# Fitting an antibody to an XRE family regulator

The surface this binder covers, on an XRE family transcriptional regulator from an unclassified Bdellovibrio, joins two distant parts of the sequence. One is the N-terminal stretch, rich in serine and threonine. The other is a helix near the C-terminus that displays arginine and glutamate side chains.

Target: MSSEITTYSDYRDFLQFKYKAAKEKKASFSLQHCANHLKVSKTFVKLVFDKKRNFTFPTLPLVWTLFKLTPTEQMQLTFLFCYTNAENEILRSHFRAVLSELETGKITPPLYATETEVND

The binder is an antibody Fv, starting from: VH: QVQLQQPGAELVKPGTSMKLSCKASGYIFTAFLMHWVKQRPGQGLEWIGMILPNSGYTKYNENFKSKATLTVDKSSSTAYMQFSSLTSEDSAVYYCVRDGDYGYSIREPLGYWGQGTTLTVSS VL: DIVLTQSPASLAVSLGQRATISCRASESLLFGDHNLLHWYQQKPGQPPKLLIFRASNLQSGIPVRFSGSGSRTDFTLTINPVEADDVATYYCHQSLGSPQTFGSGTKLEIK

Heavy-chain residues carry the prefix H:, light-chain residues carry L:, and target residues have no prefix. Numbering runs sequentially along each chain. The structures are computed rather than measured, so read every effect on binding as a prediction.

At the start, CDR-H3 reaches both parts of the surface, CDR-H1 and CDR-H2 lie along the helix, and the light chain covers the N-terminal stretch. Each trial modifies the best design so far and is compared with it.

## The heavy chain along the helix

Is H:I28T with H:Y102E something I'd regret ordering? No, it improves predicted binding. H:Ile28 only rests against Ser93, whereas threonine keeps that contact and adds a hydrogen bond. H:Tyr102 grazes Thr7 and Ser9, while glutamate bonds to Ser9 through its backbone. These gains may outweigh the light chain's loss of some contacts with Thr7 and Tyr8. Both substitutions carry forward.

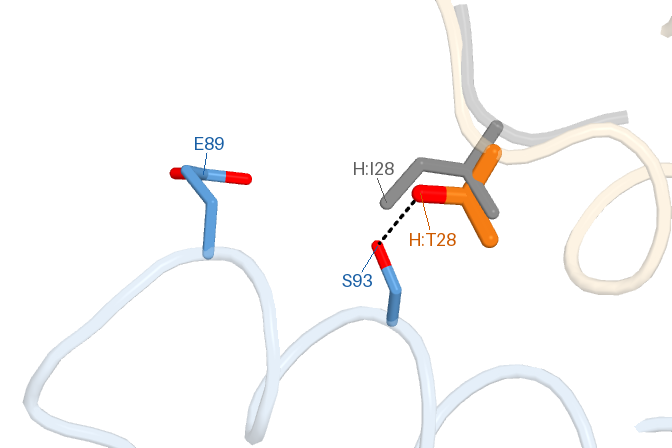
H:I28T near Glu89 and Ser93, with the old side chain gray, the new one orange and target residues blue. In every panel, a dashed line is a polar contact in that particular model; the description keeps to bonds found in a majority of the models.

Do H:L33W, H:I106S and H:E108D make this a better binder? Yes, in the model they do. H:Leu33 hardly reaches the helix, but the larger tryptophan lies against Thr104 and hydrogen-bonds to Glu103. H:Ser106 keeps isoleucine's backbone bond to Glu103 and replaces nonpolar contact with a side-chain bond. H:Asp108 gives up a glancing contact with Arg96. Supplying donors to the Glu103 carboxylate plausibly explains the gain, though no substitution is isolated. All three carry forward.

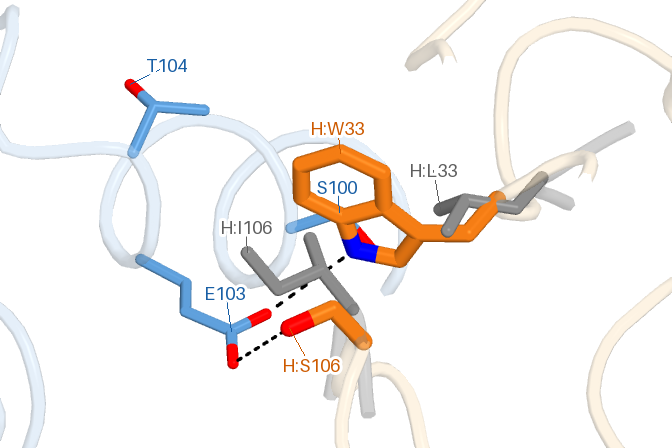
H:I106S and H:L33W beside Ser100, Glu103 and Thr104.

## The CDR-H3 tip and the N-terminal stretch

What verdict describes the predicted binding effect of H:Y104F, L:F31K and L:D33R? Decline, and a steep one. H:Tyr104 sits among Thr6, Leu80, Arg96 and Leu99, with its hydroxyl bonded to the backbone of Ile5 and Tyr8. Phenylalanine fills the site without those bonds. L:Phe31 covers Ser3, Glu4 and Thr7, of which lysine keeps only Glu4, and L:Arg33 loses aspartate's hydrogen bonds to Tyr8. Any of these losses could contribute.

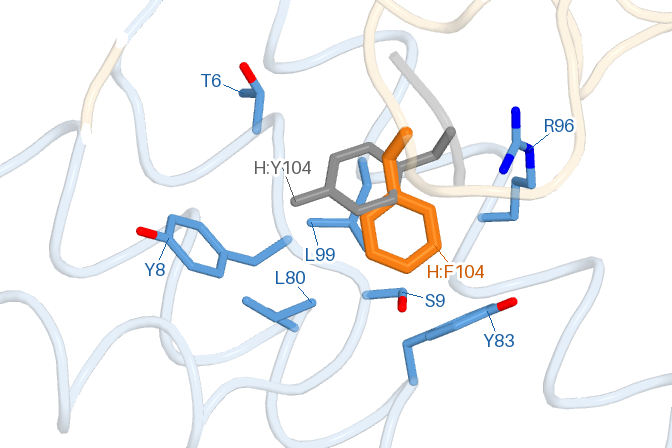
H:Y104F among Thr6, Tyr8, Leu80, Tyr83, Arg96 and Leu99.

Does L:F31K alone help or hurt? It hurts predicted binding. This time lysine touches Ser2, Glu4 and Thr7 and hydrogen-bonds to Ser2, but leaves Ser3. Bonds between a flexible side chain and a chain end may be worth less than the broad contact of a ring.

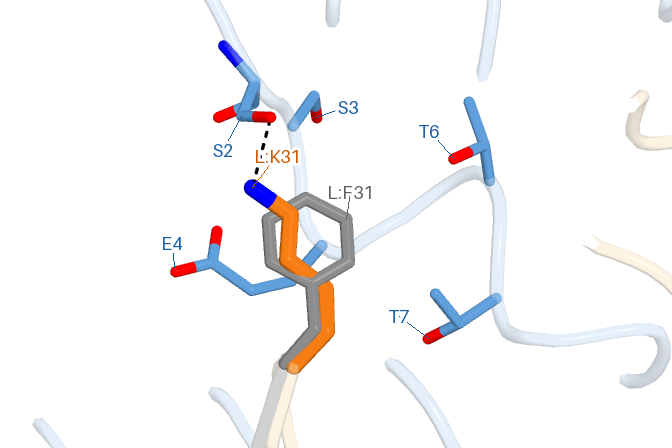
L:F31K beside Ser2, Ser3, Glu4 and Thr7.

If built, would H:Y104Q with L:F31W beat the best design so far? Probably not; it is predicted to fall short. Glutamine preserves the bonds to Ile5 and Tyr8 but loses contact with Leu80 and Arg96, along with the backbone bond to Ser100. L:Trp31 covers the same residues as phenylalanine. That points tentatively to the missing tyrosine ring.

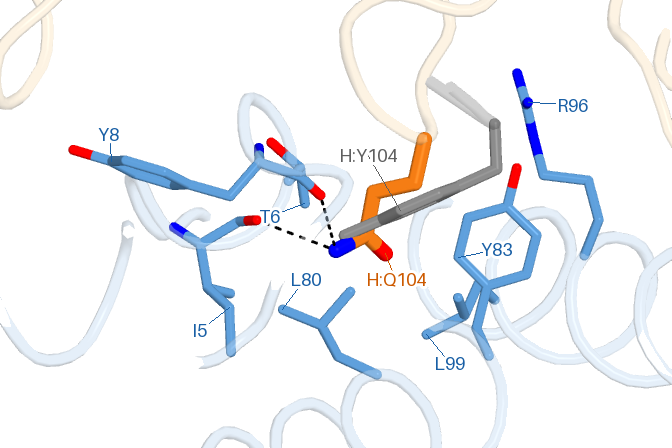
H:Y104Q among Ile5, Thr6, Tyr8, Leu80, Arg96 and Leu99.

Would I regret ordering H:T30I, L:F31I and L:D33W together? Probably; computed binding gets worse. Neither H:Thr30 nor its replacement engages the target steadily. L:Ile31 keeps Glu4 but loses Ser3 and Thr7. L:Trp33 spreads over Gln16, Phe17 and Lys20 while giving up the bonds to Tyr8, and the extra surface apparently fails to compensate.

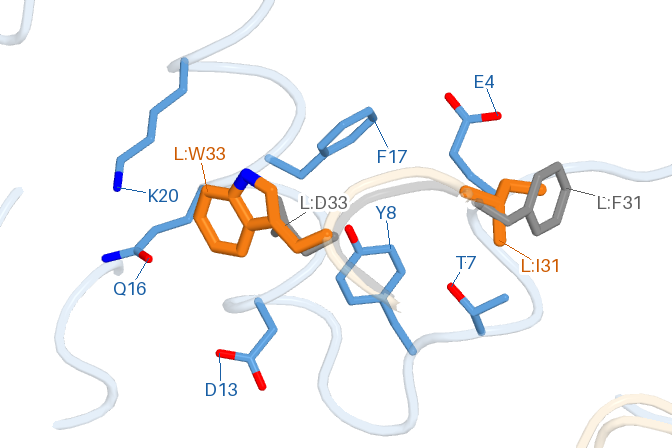
L:D33W and L:F31I near Glu4, Thr7, Tyr8, Gln16, Phe17 and Lys20.

Do H:D101F, L:F31S and L:D33V make a better binder? No, the prediction is a far worse one. H:Asp101 only brushes Tyr83, and phenylalanine finds no lasting partner. Little L:Ser31 scarcely reaches the patch the ring covered. L:Val33 keeps the backbone bond to Tyr8 but cannot make aspartate's side-chain bond. A looser CDR-L1 fit is a likely contributor.

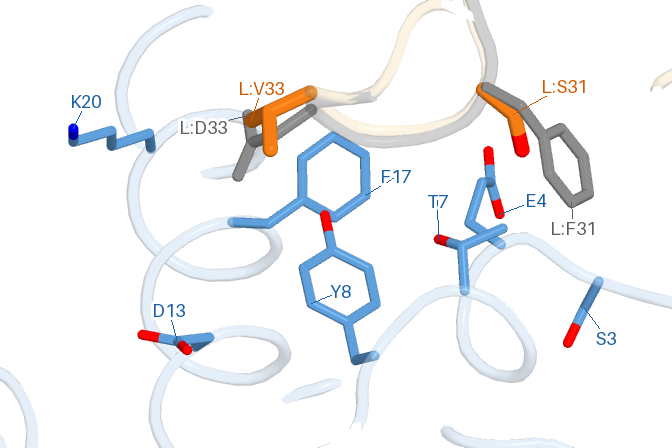
L:D33V and L:F31S near Ser3, Glu4, Thr7, Tyr8 and Phe17.

What is the modeled effect of H:Y104Q with L:D33N on binding? Decline. Here glutamine retains tyrosine's packing partners and its bonds to Ile5 and Tyr8, though the Ser100 bond again disappears. L:Asn33 stays against Phe17 but lets go of Tyr8, and H:Ser105 loses its bond to Glu103. The cost cannot be assigned to either substitution alone.

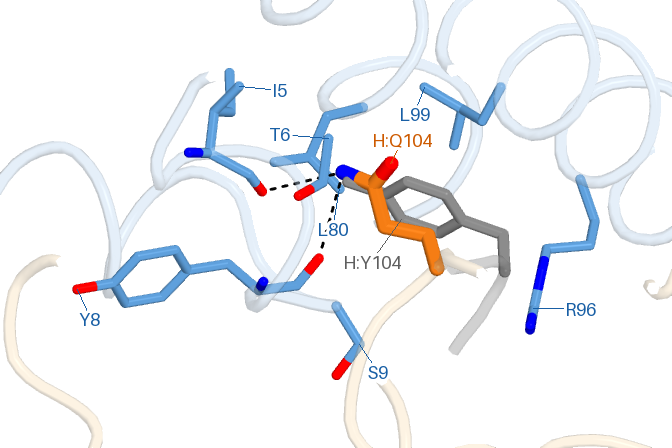
H:Y104Q with Ile5, Thr6, Tyr8, Leu80, Arg96 and Leu99.

## The flanking loops and the base of CDR-H3

Do H:F32Y, H:Y57N and L:D33F help or hurt? They hurt predicted binding badly. Beforehand, H:Phe32 leans on Arg96, H:Tyr57 covers Thr104 and Lys106, and L:Asp33 bonds to Tyr8. The variant cannot be placed reliably on the target, so there are no new contacts to explain the drop.

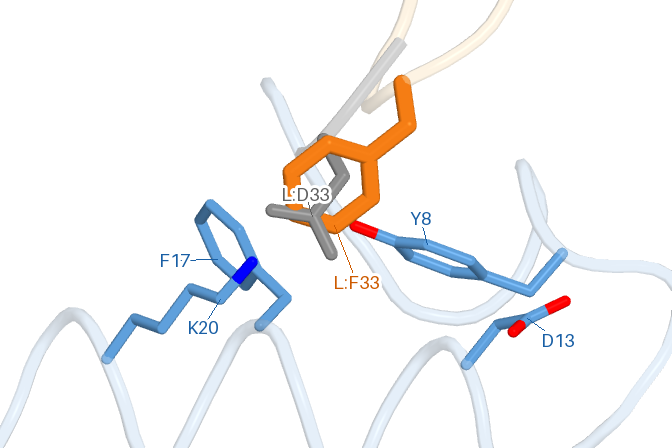
L:D33F with Tyr8, Asp13, Phe17 and Lys20.

Would H:D99P, once built, bind better than the best design so far? Most likely, yes, according to the prediction. H:Asp99 forms a salt bridge with Arg96 in the starting design but has no stable target contact by now, and proline has none either. Nearby, H:Glu102 gains packing and a side-chain bond with Ser9, while H:Ala31 shifts from Ala97 to Ser93. Proline restricts the backbone, so it may hold CDR-H3 in a useful shape. The substitution carries forward.

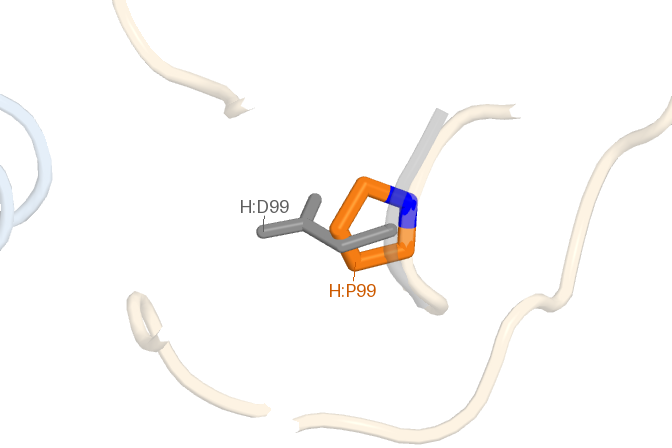
H:D99P, with no target residue close enough to draw.

Is H:Y57N with L:D33W an order I'd regret? Probably; predicted binding gets much worse. H:Asn57 still touches Thr104 and Lys106, though with a smaller side chain. L:Trp33 again trades the Tyr8 bonds for contact with Gln16 and Lys20, and H:Glu102 loses Ser9. Both the reduced aromatic cover on the helix and the lost hydrogen bonds may matter.

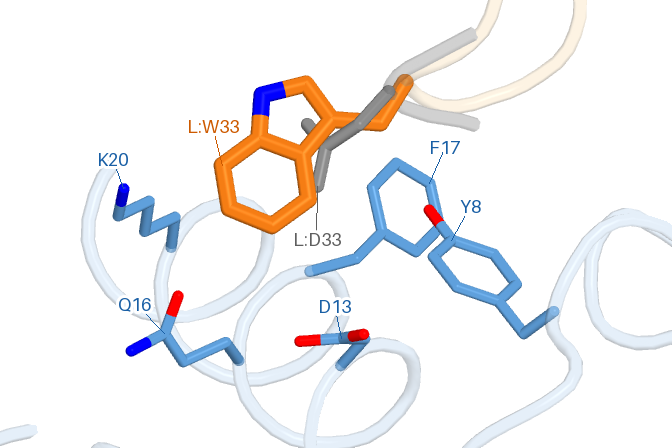
L:D33W beside Tyr8, Gln16, Phe17 and Lys20.

## The pocket between the two stretches

Which word sums up the expected binding effect of H:A31S, H:Y104F and H:S105D? Decline, by a wide margin. Before the change, H:Ala31 touches Ser93, H:Tyr104 bridges the pocket and H:Ser105 bonds to Glu103. The variant has no trustworthy modeled arrangement. Removing tyrosine's hydroxyl and putting an acid near Glu103 are both plausible costs, on chemical grounds alone.

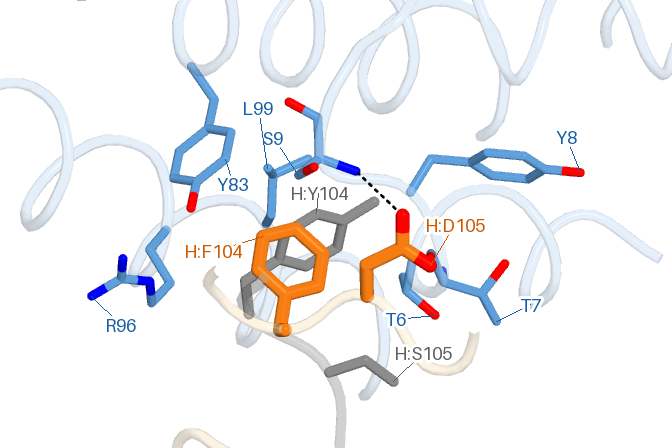
H:Y104F and H:S105D with Thr6, Tyr8, Tyr83, Arg96 and Leu99.

Does H:Y104F by itself help or hurt? It sharply hurts computed binding. Phenylalanine still nestles against Leu80, Arg96 and Leu99, and adds Ser9, Tyr83 and a backbone bond with Thr6. However, the bonds to Ile5, Tyr8 and Ser100 vanish. Since only a hydroxyl is removed, the likely lesson is that the target backbone lining this pocket needs a polar partner.

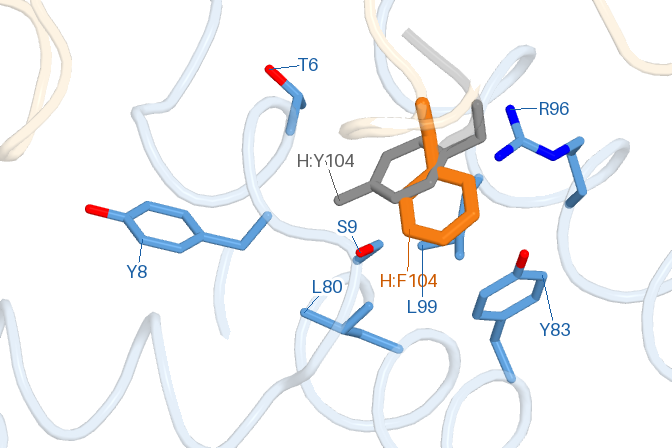
H:Y104F among Thr6, Tyr8, Ser9, Leu80, Tyr83, Arg96 and Leu99.

## The helix face from Arg96 to Thr104

Do H:F32L and H:S106N improve this binder? No, they are predicted to make it far worse. Leucine still meets Arg96, but without an aromatic face for its positive charge. H:Asn106 keeps the backbone bond to Glu103 and loses serine's side-chain bond, suggesting that geometry matters as well as polarity. H:Glu102 also parts from Ser9.

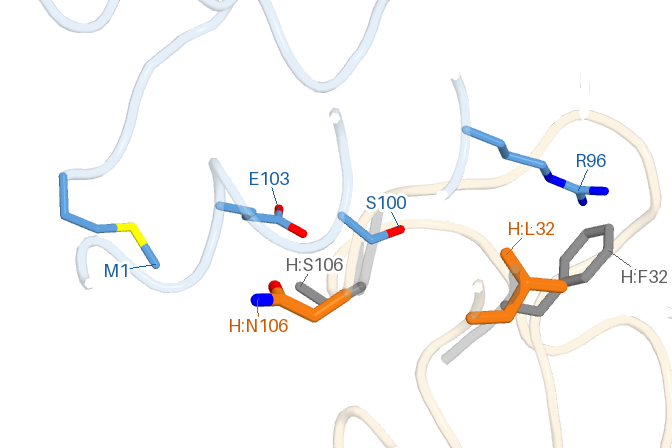
H:S106N and H:F32L near Arg96, Ser100 and Glu103.

What is the binding forecast for H:L52F, H:G103D and L:D33T? Decline, and a large one. H:Phe52 adds Ala97 to leucine's contacts with Ser100 and Glu101. H:Asp103 loses glycine's backbone bonds to Tyr83 and Arg96, and L:Thr33 keeps a side-chain bond to Tyr8 but not the backbone one. H:Trp33 also releases Glu103. The added bulk may displace neighboring hydrogen bonds.

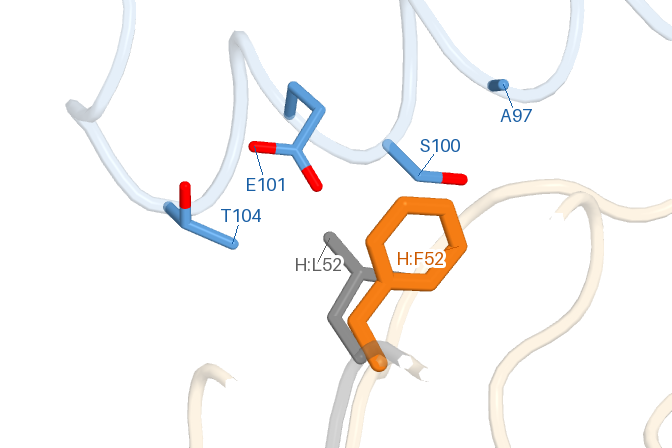
H:L52F beside Ala97, Ser100, Glu101 and Thr104.

If made, would a variant with H:L52F, H:S106I and L:F31K outdo the best design so far? Probably not; its predicted binding falls far short. H:Phe52 again reaches Ala97, and L:Lys31 keeps phenylalanine's partners. Glu103 gains a salt bridge with H:Arg107 but loses the side-chain bonds from H:Ser106 and H:Trp33. The tryptophan bond disappears in both H:L52F variants, which hints at crowding.

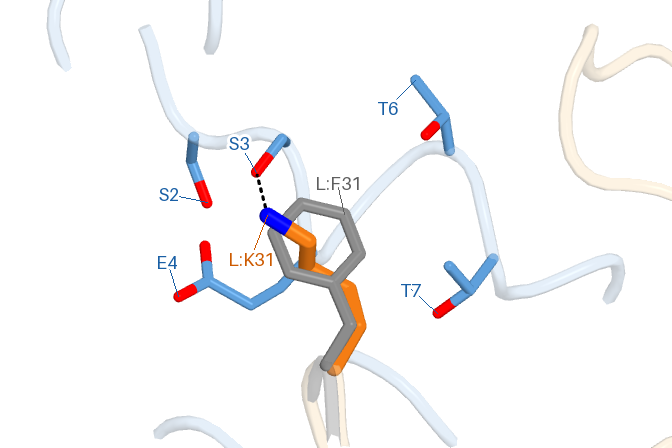
L:F31K alongside Ser3, Glu4 and Thr7.

Would I regret ordering H:F32R with H:S55A? Probably; expected binding is much worse. H:Phe32 normally lies against Arg96, and H:Ser55 bonds to Glu101 through both backbone and side chain. No dependable placement emerges for the variant, so repulsion between arginines and the missing serine hydroxyl remain only possible explanations.

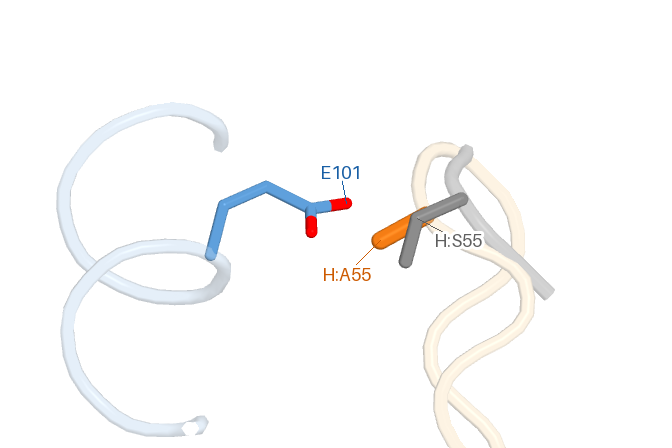
H:S55A near Glu101, with the variant laid onto the earlier design's pose.

## What this surface wants

The best design overall is the one produced by the H:D99P trial, and its predicted binding is far better than the starting design's. It carries H:I28T, H:L33W, H:D99P, H:Y102E, H:I106S and H:E108D, with the light chain unchanged.

Final design: VH: QVQLQQPGAELVKPGTSMKLSCKASGYTFTAFWMHWVKQRPGQGLEWIGMILPNSGYTKYNENFKSKATLTVDKSSSTAYMQFSSLTSEDSAVYYCVRPGDEGYSSRDPLGYWGQGTTLTVSS VL: DIVLTQSPASLAVSLGQRATISCRASESLLFGDHNLLHWYQQKPGQPPKLLIFRASNLQSGIPVRFSGSGSRTDFTLTINPVEADDVATYYCHQSLGSPQTFGSGTKLEIK

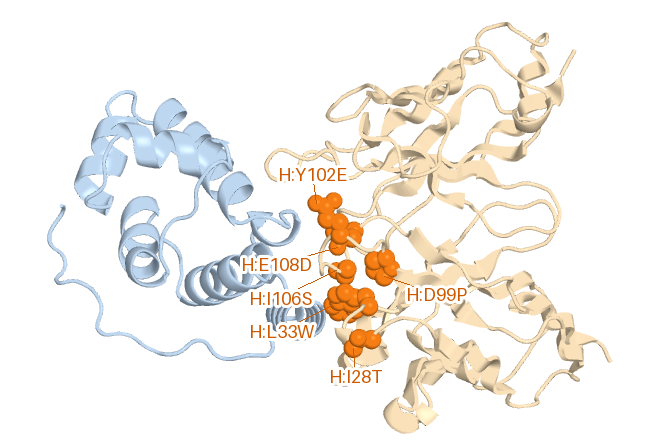
The whole final complex, with the target pale blue, the binder pale orange and side chains that differ from the start as orange spheres.

The predictions most clearly favor H:Tyr104 at the center, with a ring to fill the pocket and a hydroxyl to bond to the target backbone. Single substitutions also support aromatic L:Phe31 over lysine on the N-terminal stretch, and rigid H:Pro99 over aspartate at the base of CDR-H3.

Grouped substitutions give less certain guidance. They favor hydrogen-bond donors around Glu103 (H:Trp33, H:Ser105 and H:Ser106) and polar partners elsewhere: H:Thr28 near Ser93, H:Ser55 at Glu101, H:Glu102 at Ser9 and L:Asp33 at Tyr8. They also favor keeping the rings of H:Phe32 against Arg96 and H:Tyr57 against Thr104 and Lys106.

The predictions argue against removing the central hydroxyl, shrinking those rings, enlarging H:Leu52 or H:Gly103, and replacing L:Asp33. On this target, extra modeled packing seems a poor trade for a well-placed hydrogen bond.